# Recognition of a truncated hemoglobin by a helical minibinder

The binder covered a surface of the bacterial group 1 truncated hemoglobin where helices presented aromatic and small nonpolar side chains beside an extended loop. Polar side chains and exposed backbone bordered this largely hydrophobic patch.

Target sequence: MTQTVPDTRRLAPEADPATAPDHGGTATLYERLGGAYGICGAVDVLVDRLFANVKVNANEKVHEHHGNPANAAGYKFLVSAWSIEAAGGPKCYIGHDMQVAHEHLSIDEDGFNAVYFEIEATLHYLGVPEPETAEFMAIIESYRSMVVQA

Starting binder sequence: PEELDEMLERFGGSEEWQRLWRIYFRYIERKEQGDDGNAAEIAEDWAEIKRLARELMGDDVEVDDQ

In silico complex, binder last:
Amino acid sequence: MTQTVPDTRRLAPEADPATAPDHGGTATLYERLGGAYGICGAVDVLVDRLFANVKVNANEKVHEHHGNPANAAGYKFLVSAWSIEAAGGPKCYIGHDMQVAHEHLSIDEDGFNAVYFEIEATLHYLGVPEPETAEFMAIIESYRSMVVQA
Amino acid sequence: PEELDEMLERFGGSEEWQRLWRIYFRYIERKEQGDDGNAAEIAEDWAEIKRLARELMGDDVEVDDQ
Repeated sequence: MTQTVPDTRRLAPEADPATAPDHGGTATLYERLGGAYGICGAVDVLVDRLFANVKVNANEKVHEHHGNPANAAGYKFLVSAWSIEAAGGPKCYIGHDMQVAHEHLSIDEDGFNAVYFEIEATLHYLGVPEPETAEFMAIIESYRSMVVQA
Repeated sequence: PEELDEMLERFGGSEEWQRLWRIYFRYIERKEQGDDGNAAEIAEDWAEIKRLARELMGDDVEVDDQ
């Protein structure tokens, strides 16, 4: 039996991950990214890089949030929680949904792309394998239409 | 465990932020281990996470590109 729509996802309901925790049998992207510790470590690096990225900060409304160092801890926590859940980990995100969280920022295509490329660059810097990087970046891309306003 | 201590050292932040992170990771680990007698502890951790996160972040913290 094979799936008739062979995209990046496959049916693998009986794949046998010996002794693996029960997440539906196949290792989730969350697990493949190193679970909570792996994702939070990556987000720690990412947020620092985003706060320093001149193209990301070219948006004045974004720069206002990044200009306050006290906001970094909150961003790291919220981004980590979001990323864990987005990758298929436990439900743990308590921030606003992506549309509400970004509706006041007037983010244009260049602003989204700056963040997109910084995320991808951070994953490469950290040695995340290409398949996992591609899967996570596809999730990020799926939010473009909710985030871009300009 | 020791990975958590290393991460929190790098994260910095106030004692309240480090407390939130410790409970958060404990919550995640307990959920991953399954519910073999951990259900009450998981519920307590989640309630405390929500309380601390609201105290620390309120509605003023926005996350725009995750």

All structures and effects on binding described here were inferred by computation, and none was observed in an experiment.

The starting design had 66 residues and three helices. The first helix lay against target Y37, C40 and D44. The second spread aromatic side chains from target Y37 across F77 to C92, while the third helix and the tail after it reached target L78, I94 and H96. At each step a script mutated the incumbent, the best design so far, and the mutations were carried forward only if the variant replaced it.

## 1. L20F and W21F

The mutations L20F and W21F, in the second helix, were predicted to be tolerated but brought no gain, so the starting design remained the incumbent. Binder position 20 touched target F77 with either side chain. Binder W21 had spanned target C40, K76, F77 and S80, whereas the smaller phenylalanine met A73 and F77. Nearby, binder W17 lost target F77, and binder Y24 exchanged its contact with target I84 for a hydrogen bond to the A81 backbone. The aromatic cluster apparently rearranged at little net cost.

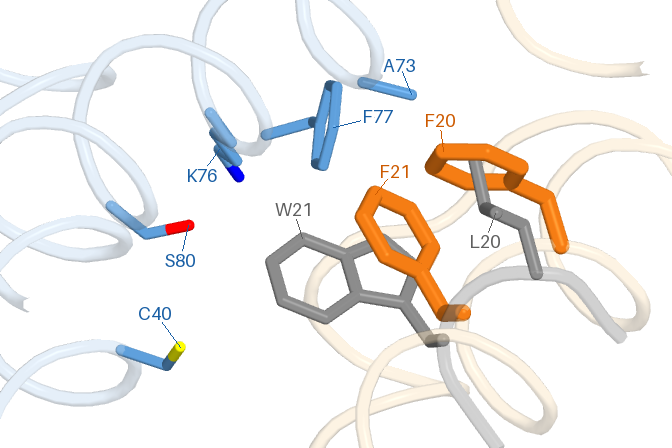
Binder mutations W21F and L20F are shown near target C40, A73 and F77, with old side chains in gray, new ones in orange and target residues in blue. Here and below, any dashes link polar atoms that lie close in one sampled model; the text goes by what most predictions agree on, which may be fewer bonds.

## 2. Y24F

Y24F, in the middle of the second helix, was favored by the calculation and entered the incumbent. Both rings rested against target F77, A81, I84 and C92, so the difference came down to the hydroxyl. A hydroxyl that leaves water without finding a good partner carries a penalty, and phenylalanine probably avoided that cost in these nonpolar surroundings.

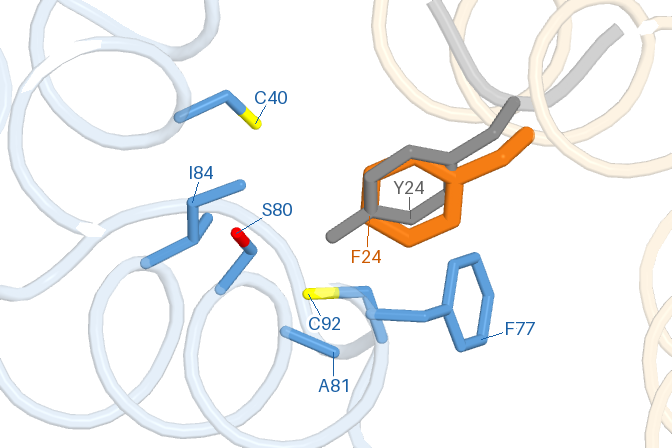
Binder Y24F is shown among target F77, A81, I84 and C92.

## 3. L4S and F25D

L4S and F25D together were predicted to be harmless, and the incumbent stood. In the first helix, serine gave up the contact of binder L4 with target Y37. In the second, binder F25 had covered target A36, Y37 and C40, while aspartate instead formed a hydrogen bond to Y37. That bond may have offset the lost packing, or this packing may have contributed little.

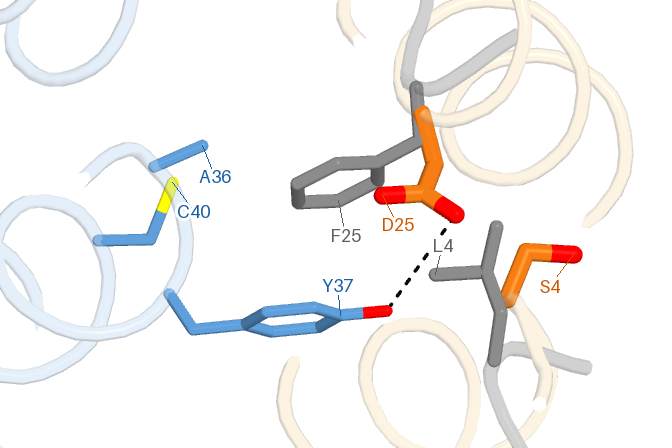
Binder F25D and L4S are shown beside target A36, Y37 and C40.

## 4. D60L

The predicted effect of D60L, in the tail, was neutral, and it was not retained. The aspartate had only grazed target L78, and leucine settled against it, a reasonable pairing of aliphatic groups. However, binder W17 lost its contact with target F77, which may have cancelled any benefit.

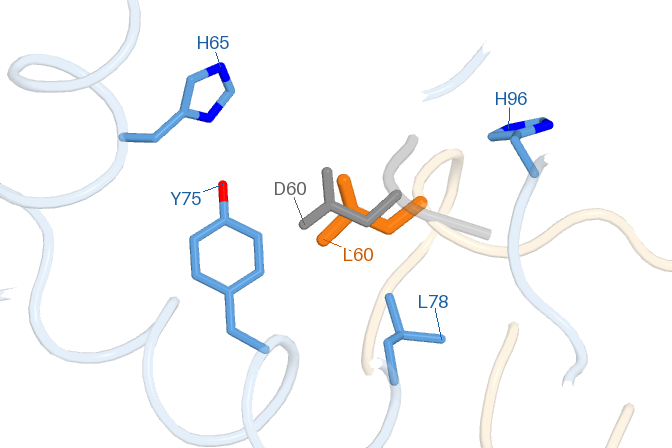
Binder D60L is shown with target H65, Y75, L78 and H96.

## 5. F24L and K31M

F24L and K31M, both in the second helix, were predicted to be tolerated, without displacing the incumbent. Leucine kept target F77 but no longer reached A81, I84 or C92, and methionine lay against target P90 as lysine had. Binder I28 shifted from target C92 to A36. Unless methionine masked a loss, nonpolar character seemed to matter more at binder position 24 than the full reach of a ring.

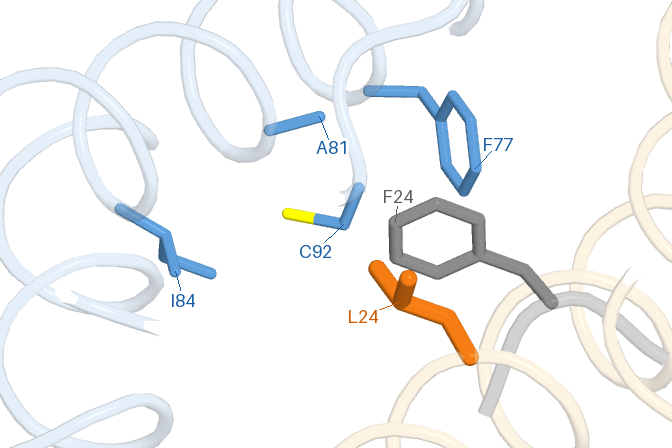
Binder F24L is shown with target F77, A81, I84 and C92.

## 6. F24Y and D60S

The combination of F24Y and D60S was disfavored by the calculation and discarded. The restored tyrosine met the same target residues as phenylalanine. In the tail, serine merely brushed target L78, G95 and H96, and elsewhere binder E32 gained contact with target P90. Given step 2, the returning hydroxyl was the likely cause, although a contribution from D60S could not be excluded.

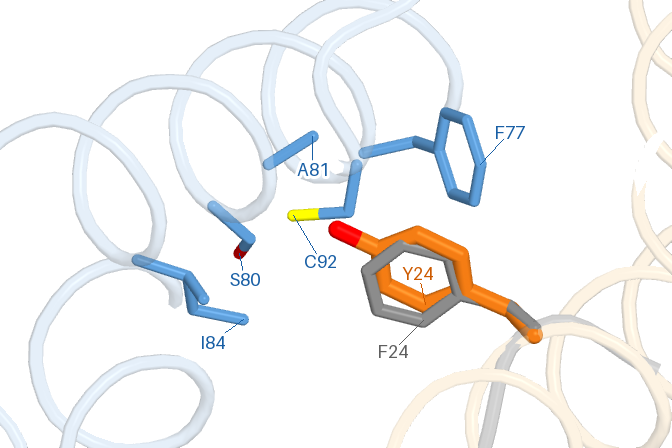
Binder F24Y is shown among target F77, S80, A81, I84 and C92.

## 7. E29S and E62K

For E29S with E62K, the calculation showed no clear preference, and the incumbent was kept. Serine removed the hydrogen bond from binder E29, in the second helix, to target Y37. In the tail, E62 had made only glancing contact with the target loop, whereas K62 lay against target H96 and formed a backbone-to-backbone hydrogen bond with I94. The gain and loss may have balanced, or both may have been small.

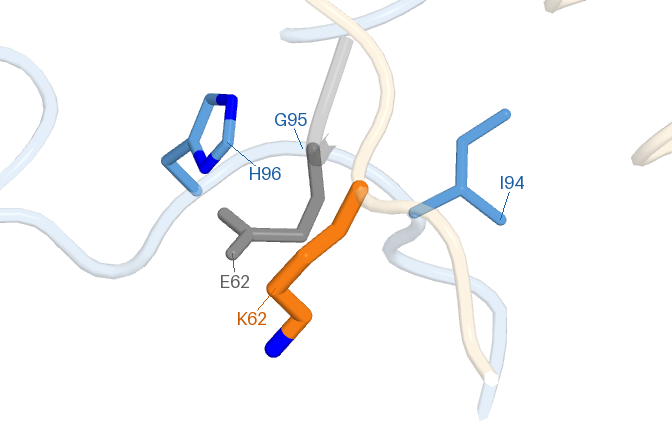
Binder E62K is shown beside target I94, G95 and H96.

## 8. F25V and K31A

F25V and K31A, which shortened two side chains of the second helix, were predicted to be harmless but were not adopted. Valine held target Y37 while losing A36 and C40. Alanine still touched target P90, which binder E32 now reached as well. In agreement with steps 3 and 5, neither position appeared to need its original side chain.

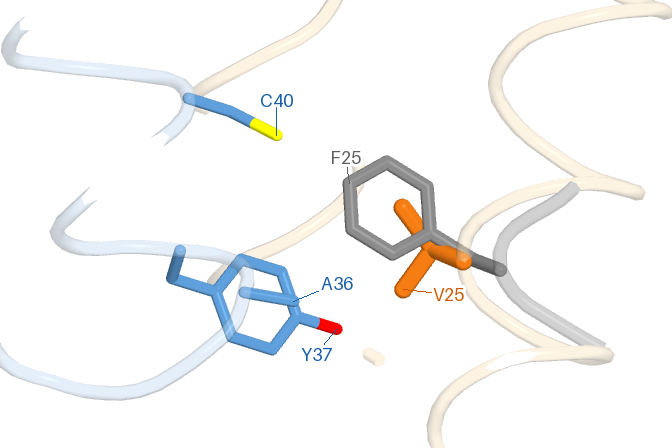
Binder F25V is shown with target A36, Y37 and C40.

## 9. M7L and E62V

M7L and E62V were predicted to be advantageous, and both passed into the incumbent. In the first helix, leucine preserved the methionine's contact with target Y37. In the tail, valine replaced the loose approach of glutamate with packing against target H96 and a main-chain hydrogen bond to I94.

Lysine had made the same contacts in step 7 without a net gain, though alongside a different mutation. The β-branched valine may have better supported an extended tail, or leucine may have suited the first helix; the pairing left the credit undivided.

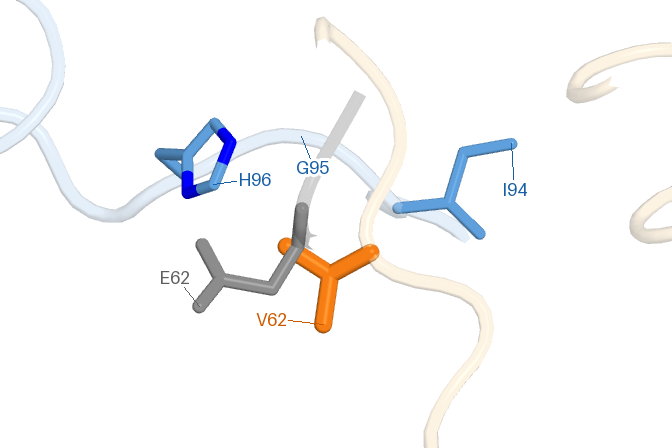
Binder E62V is shown beside target I94, G95 and H96.

## 10. A40E and D64R

The predicted effect of A40E with D64R was positive, and this variant became the incumbent. Binder position 40, in the third helix, had no lasting contact with the target before or after. Binder D64 had also been unengaged, but arginine formed a salt bridge with target E85 and a hydrogen bond to the Y93 backbone. Its long, cationic side chain suits both kinds of acceptor, making it the plausible source of the gain, although it was not tested alone.

The tail also shifted. Binder D60 took over from D59 in bonding to target H96, binder V61 moved from target I94 to L78, and binder V62 traded its backbone bond with I94 for packing.

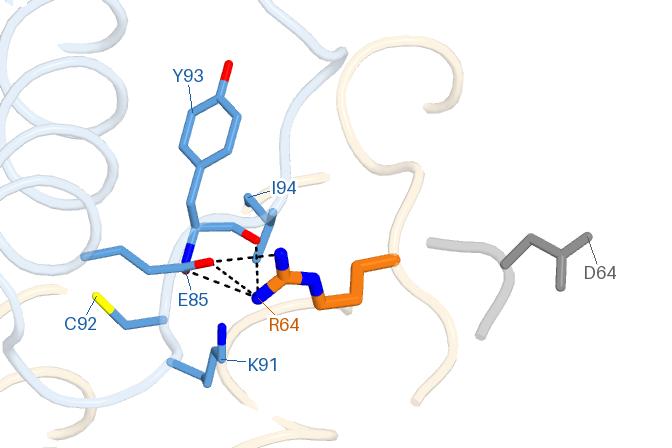
Binder D64R is shown near target E85, K91 and Y93, with the old binder laid onto the new pose.

## 11. L7A and Y27K

L7A and Y27K were predicted to be damaging and were dropped. Alanine in the first helix still touched target Y37. In the second helix, binder Y27 had lain against target C92 and hydrogen-bonded to the K91 backbone, and lysine did neither. Binder W21, V62 and R64 also lost contacts with target S80, I94 and Y93, respectively, although the first helix gained some packing. Loss of the tyrosine's hold on the target loop was the likelier cause, but the smaller alanine may have shared in it.

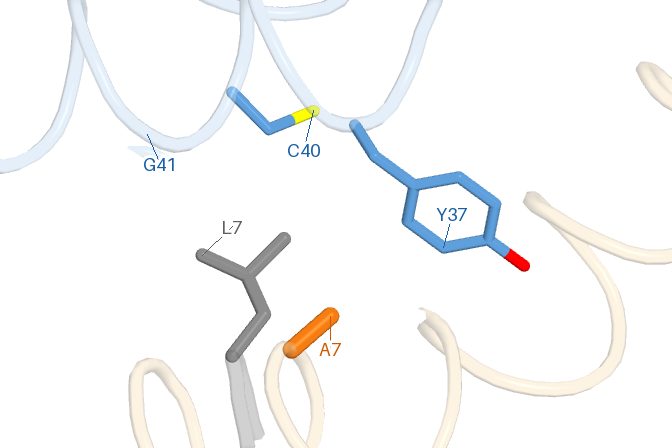
Binder L7A is shown with target Y37, C40 and G41.

## 12. R10Y and V63I

R10Y with V63I was disfavored by the calculation, leaving the incumbent in place. Binder R10, in the first helix, had formed a salt bridge with target D44 and a hydrogen bond to the G41 backbone. The uncharged tyrosine lay against target P6 instead. In the tail, binder V63 had paired its backbone with target I94 and touched G95 and H96, whereas isoleucine made no stable contact. Binder R64 also lost its bonds to target E85 and Y93. Either disruption could have explained the result.

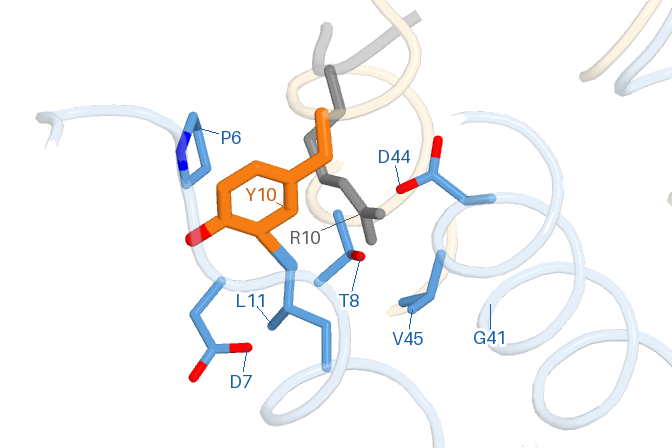
Binder R10Y is shown near target P6, G41 and D44.

## 13. F25Y

F25Y, in the second helix, was predicted to be harmful and was not kept. Tyrosine covered target A36, Y37 and C40 just as phenylalanine had, while the distant binder V62 lost its packing against target I94. Aspartate and valine had been tolerated at position 25 in earlier paired mutations, so polarity alone was a poor explanation. The longer side chain may have fitted less comfortably, but the local contacts did not reveal a cause.

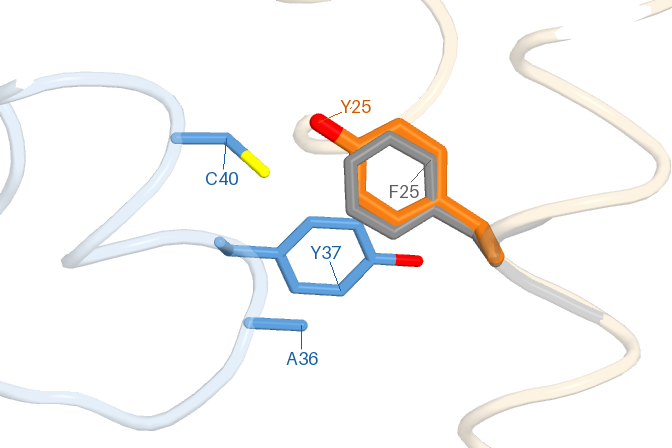
Binder F25Y is shown beside target A36, Y37 and C40.

## 14. K31R

For K31R, late in the second helix, the predicted effect was negative, and lysine stayed. Arginine retained the contact with target P90 and added a hydrogen bond to the K91 backbone. Meanwhile, binder D59, V61 and V62 returned to the contacts they had made before step 10. These changes did not readily explain the outcome. Since methionine and alanine had been tolerated here, the bulky guanidinium group may have been awkward to accommodate.

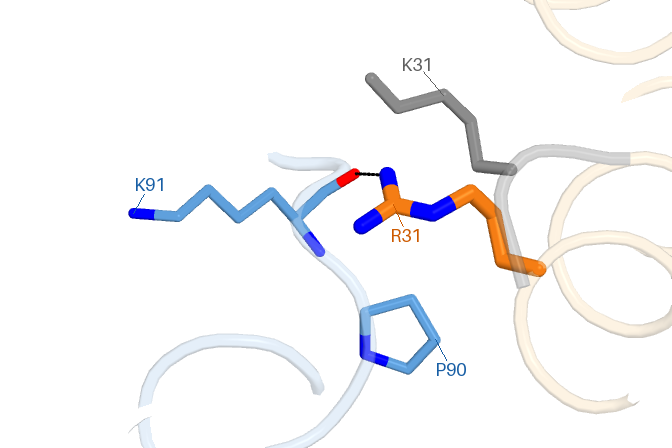
Binder K31R is shown with target P90 and K91.

## 15. Q33A

Q33A was predicted to be neutral, and the incumbent was unchanged. Neither glutamine nor alanine at this position, near the end of the second helix, engaged the target, which was consistent with the lack of effect.

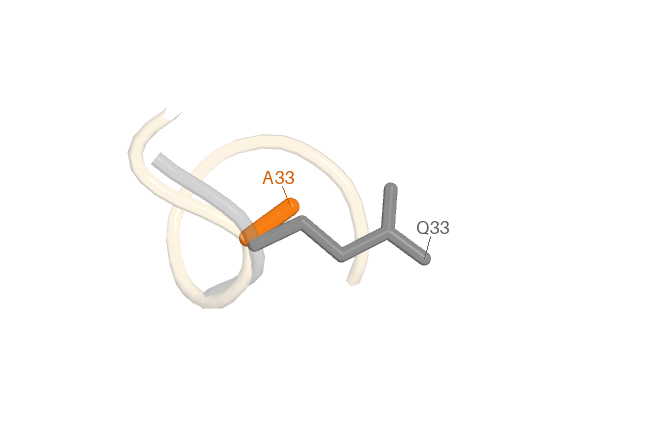
Binder Q33A is shown with no target residue close enough to be drawn.

## 16. E16K and K50N

E16K and K50N were predicted to be helpful, and both joined the incumbent. Binder position 16, in the second helix, made no persistent target contact in either form, and position 50, in the third, only skimmed target I94. In the tail, binder D59 regained target H96, V61 returned to target I94, and V62 recovered its backbone bond to I94. The same shift had accompanied the opposite outcome in step 14, so the contacts did not account for the gain. An effect on the binder's own fold or charge distribution was possible.

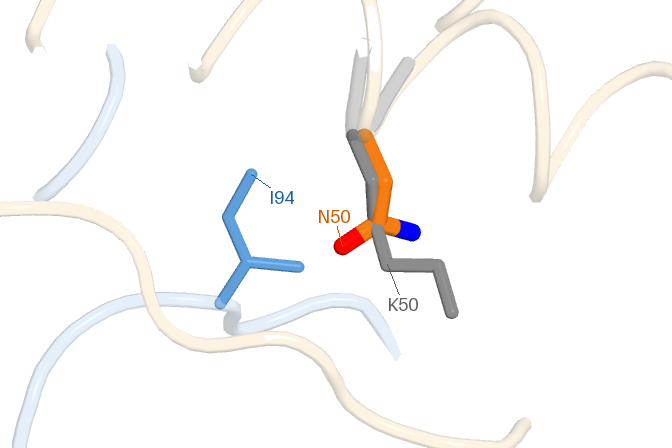
Binder K50N is shown near target I94.

## The resulting design

The variant from step 16 was the best overall, carrying M7L, E16K, Y24F, A40E, K50N, E62V and D64R. The calculation favored it over the starting design by a large margin, and its interface was predicted with confidence.

Final binder sequence: PEELDELLERFGGSEKWQRLWRIFFRYIERKEQGDDGNAEEIAEDWAEINRLARELMGDDVVVRDQ

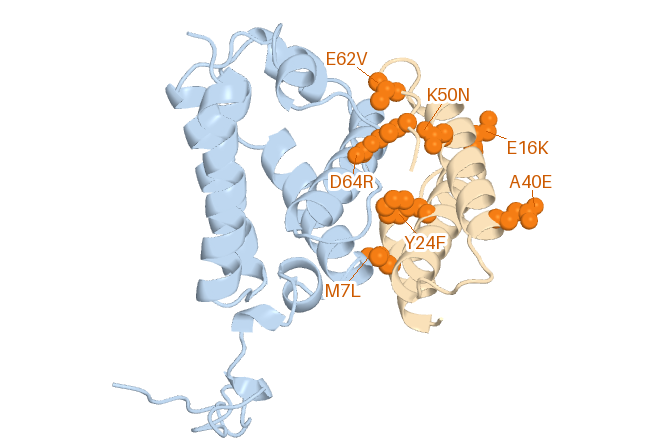
The whole final complex is shown with the target in pale blue, the binder in pale orange and the side chains that differ from the start as orange spheres.

## What this target wanted from a binder

The predictions favored a hydrophobic center around target F77, supplied by binder W17, L20, W21, F24 and M57. Position 24 gave the clearest lesson: phenylalanine was preferred to tyrosine, and leucine was tolerated in a paired mutation. Around target Y37 the demands were looser, and smaller side chains were accepted at binder positions 4, 25 and 29.

Around that center, the favored designs placed binder R10 and R64 opposite target D44 and E85, and binder Y27 against the backbone of target K91. They also carried leucine at binder position 7 and valines at 62 and 63, with the tail running along target I94 to H96. All of these preferences rested on paired mutations and were individually less certain.

The predictions argued against tyrosine at binder position 24 or 25, arginine at 31, and the pairs of mutations that removed Y27 and L7, or R10 and V63. An added contact did not ensure a predicted gain, and side chains with little or no target contact could still alter the computed result.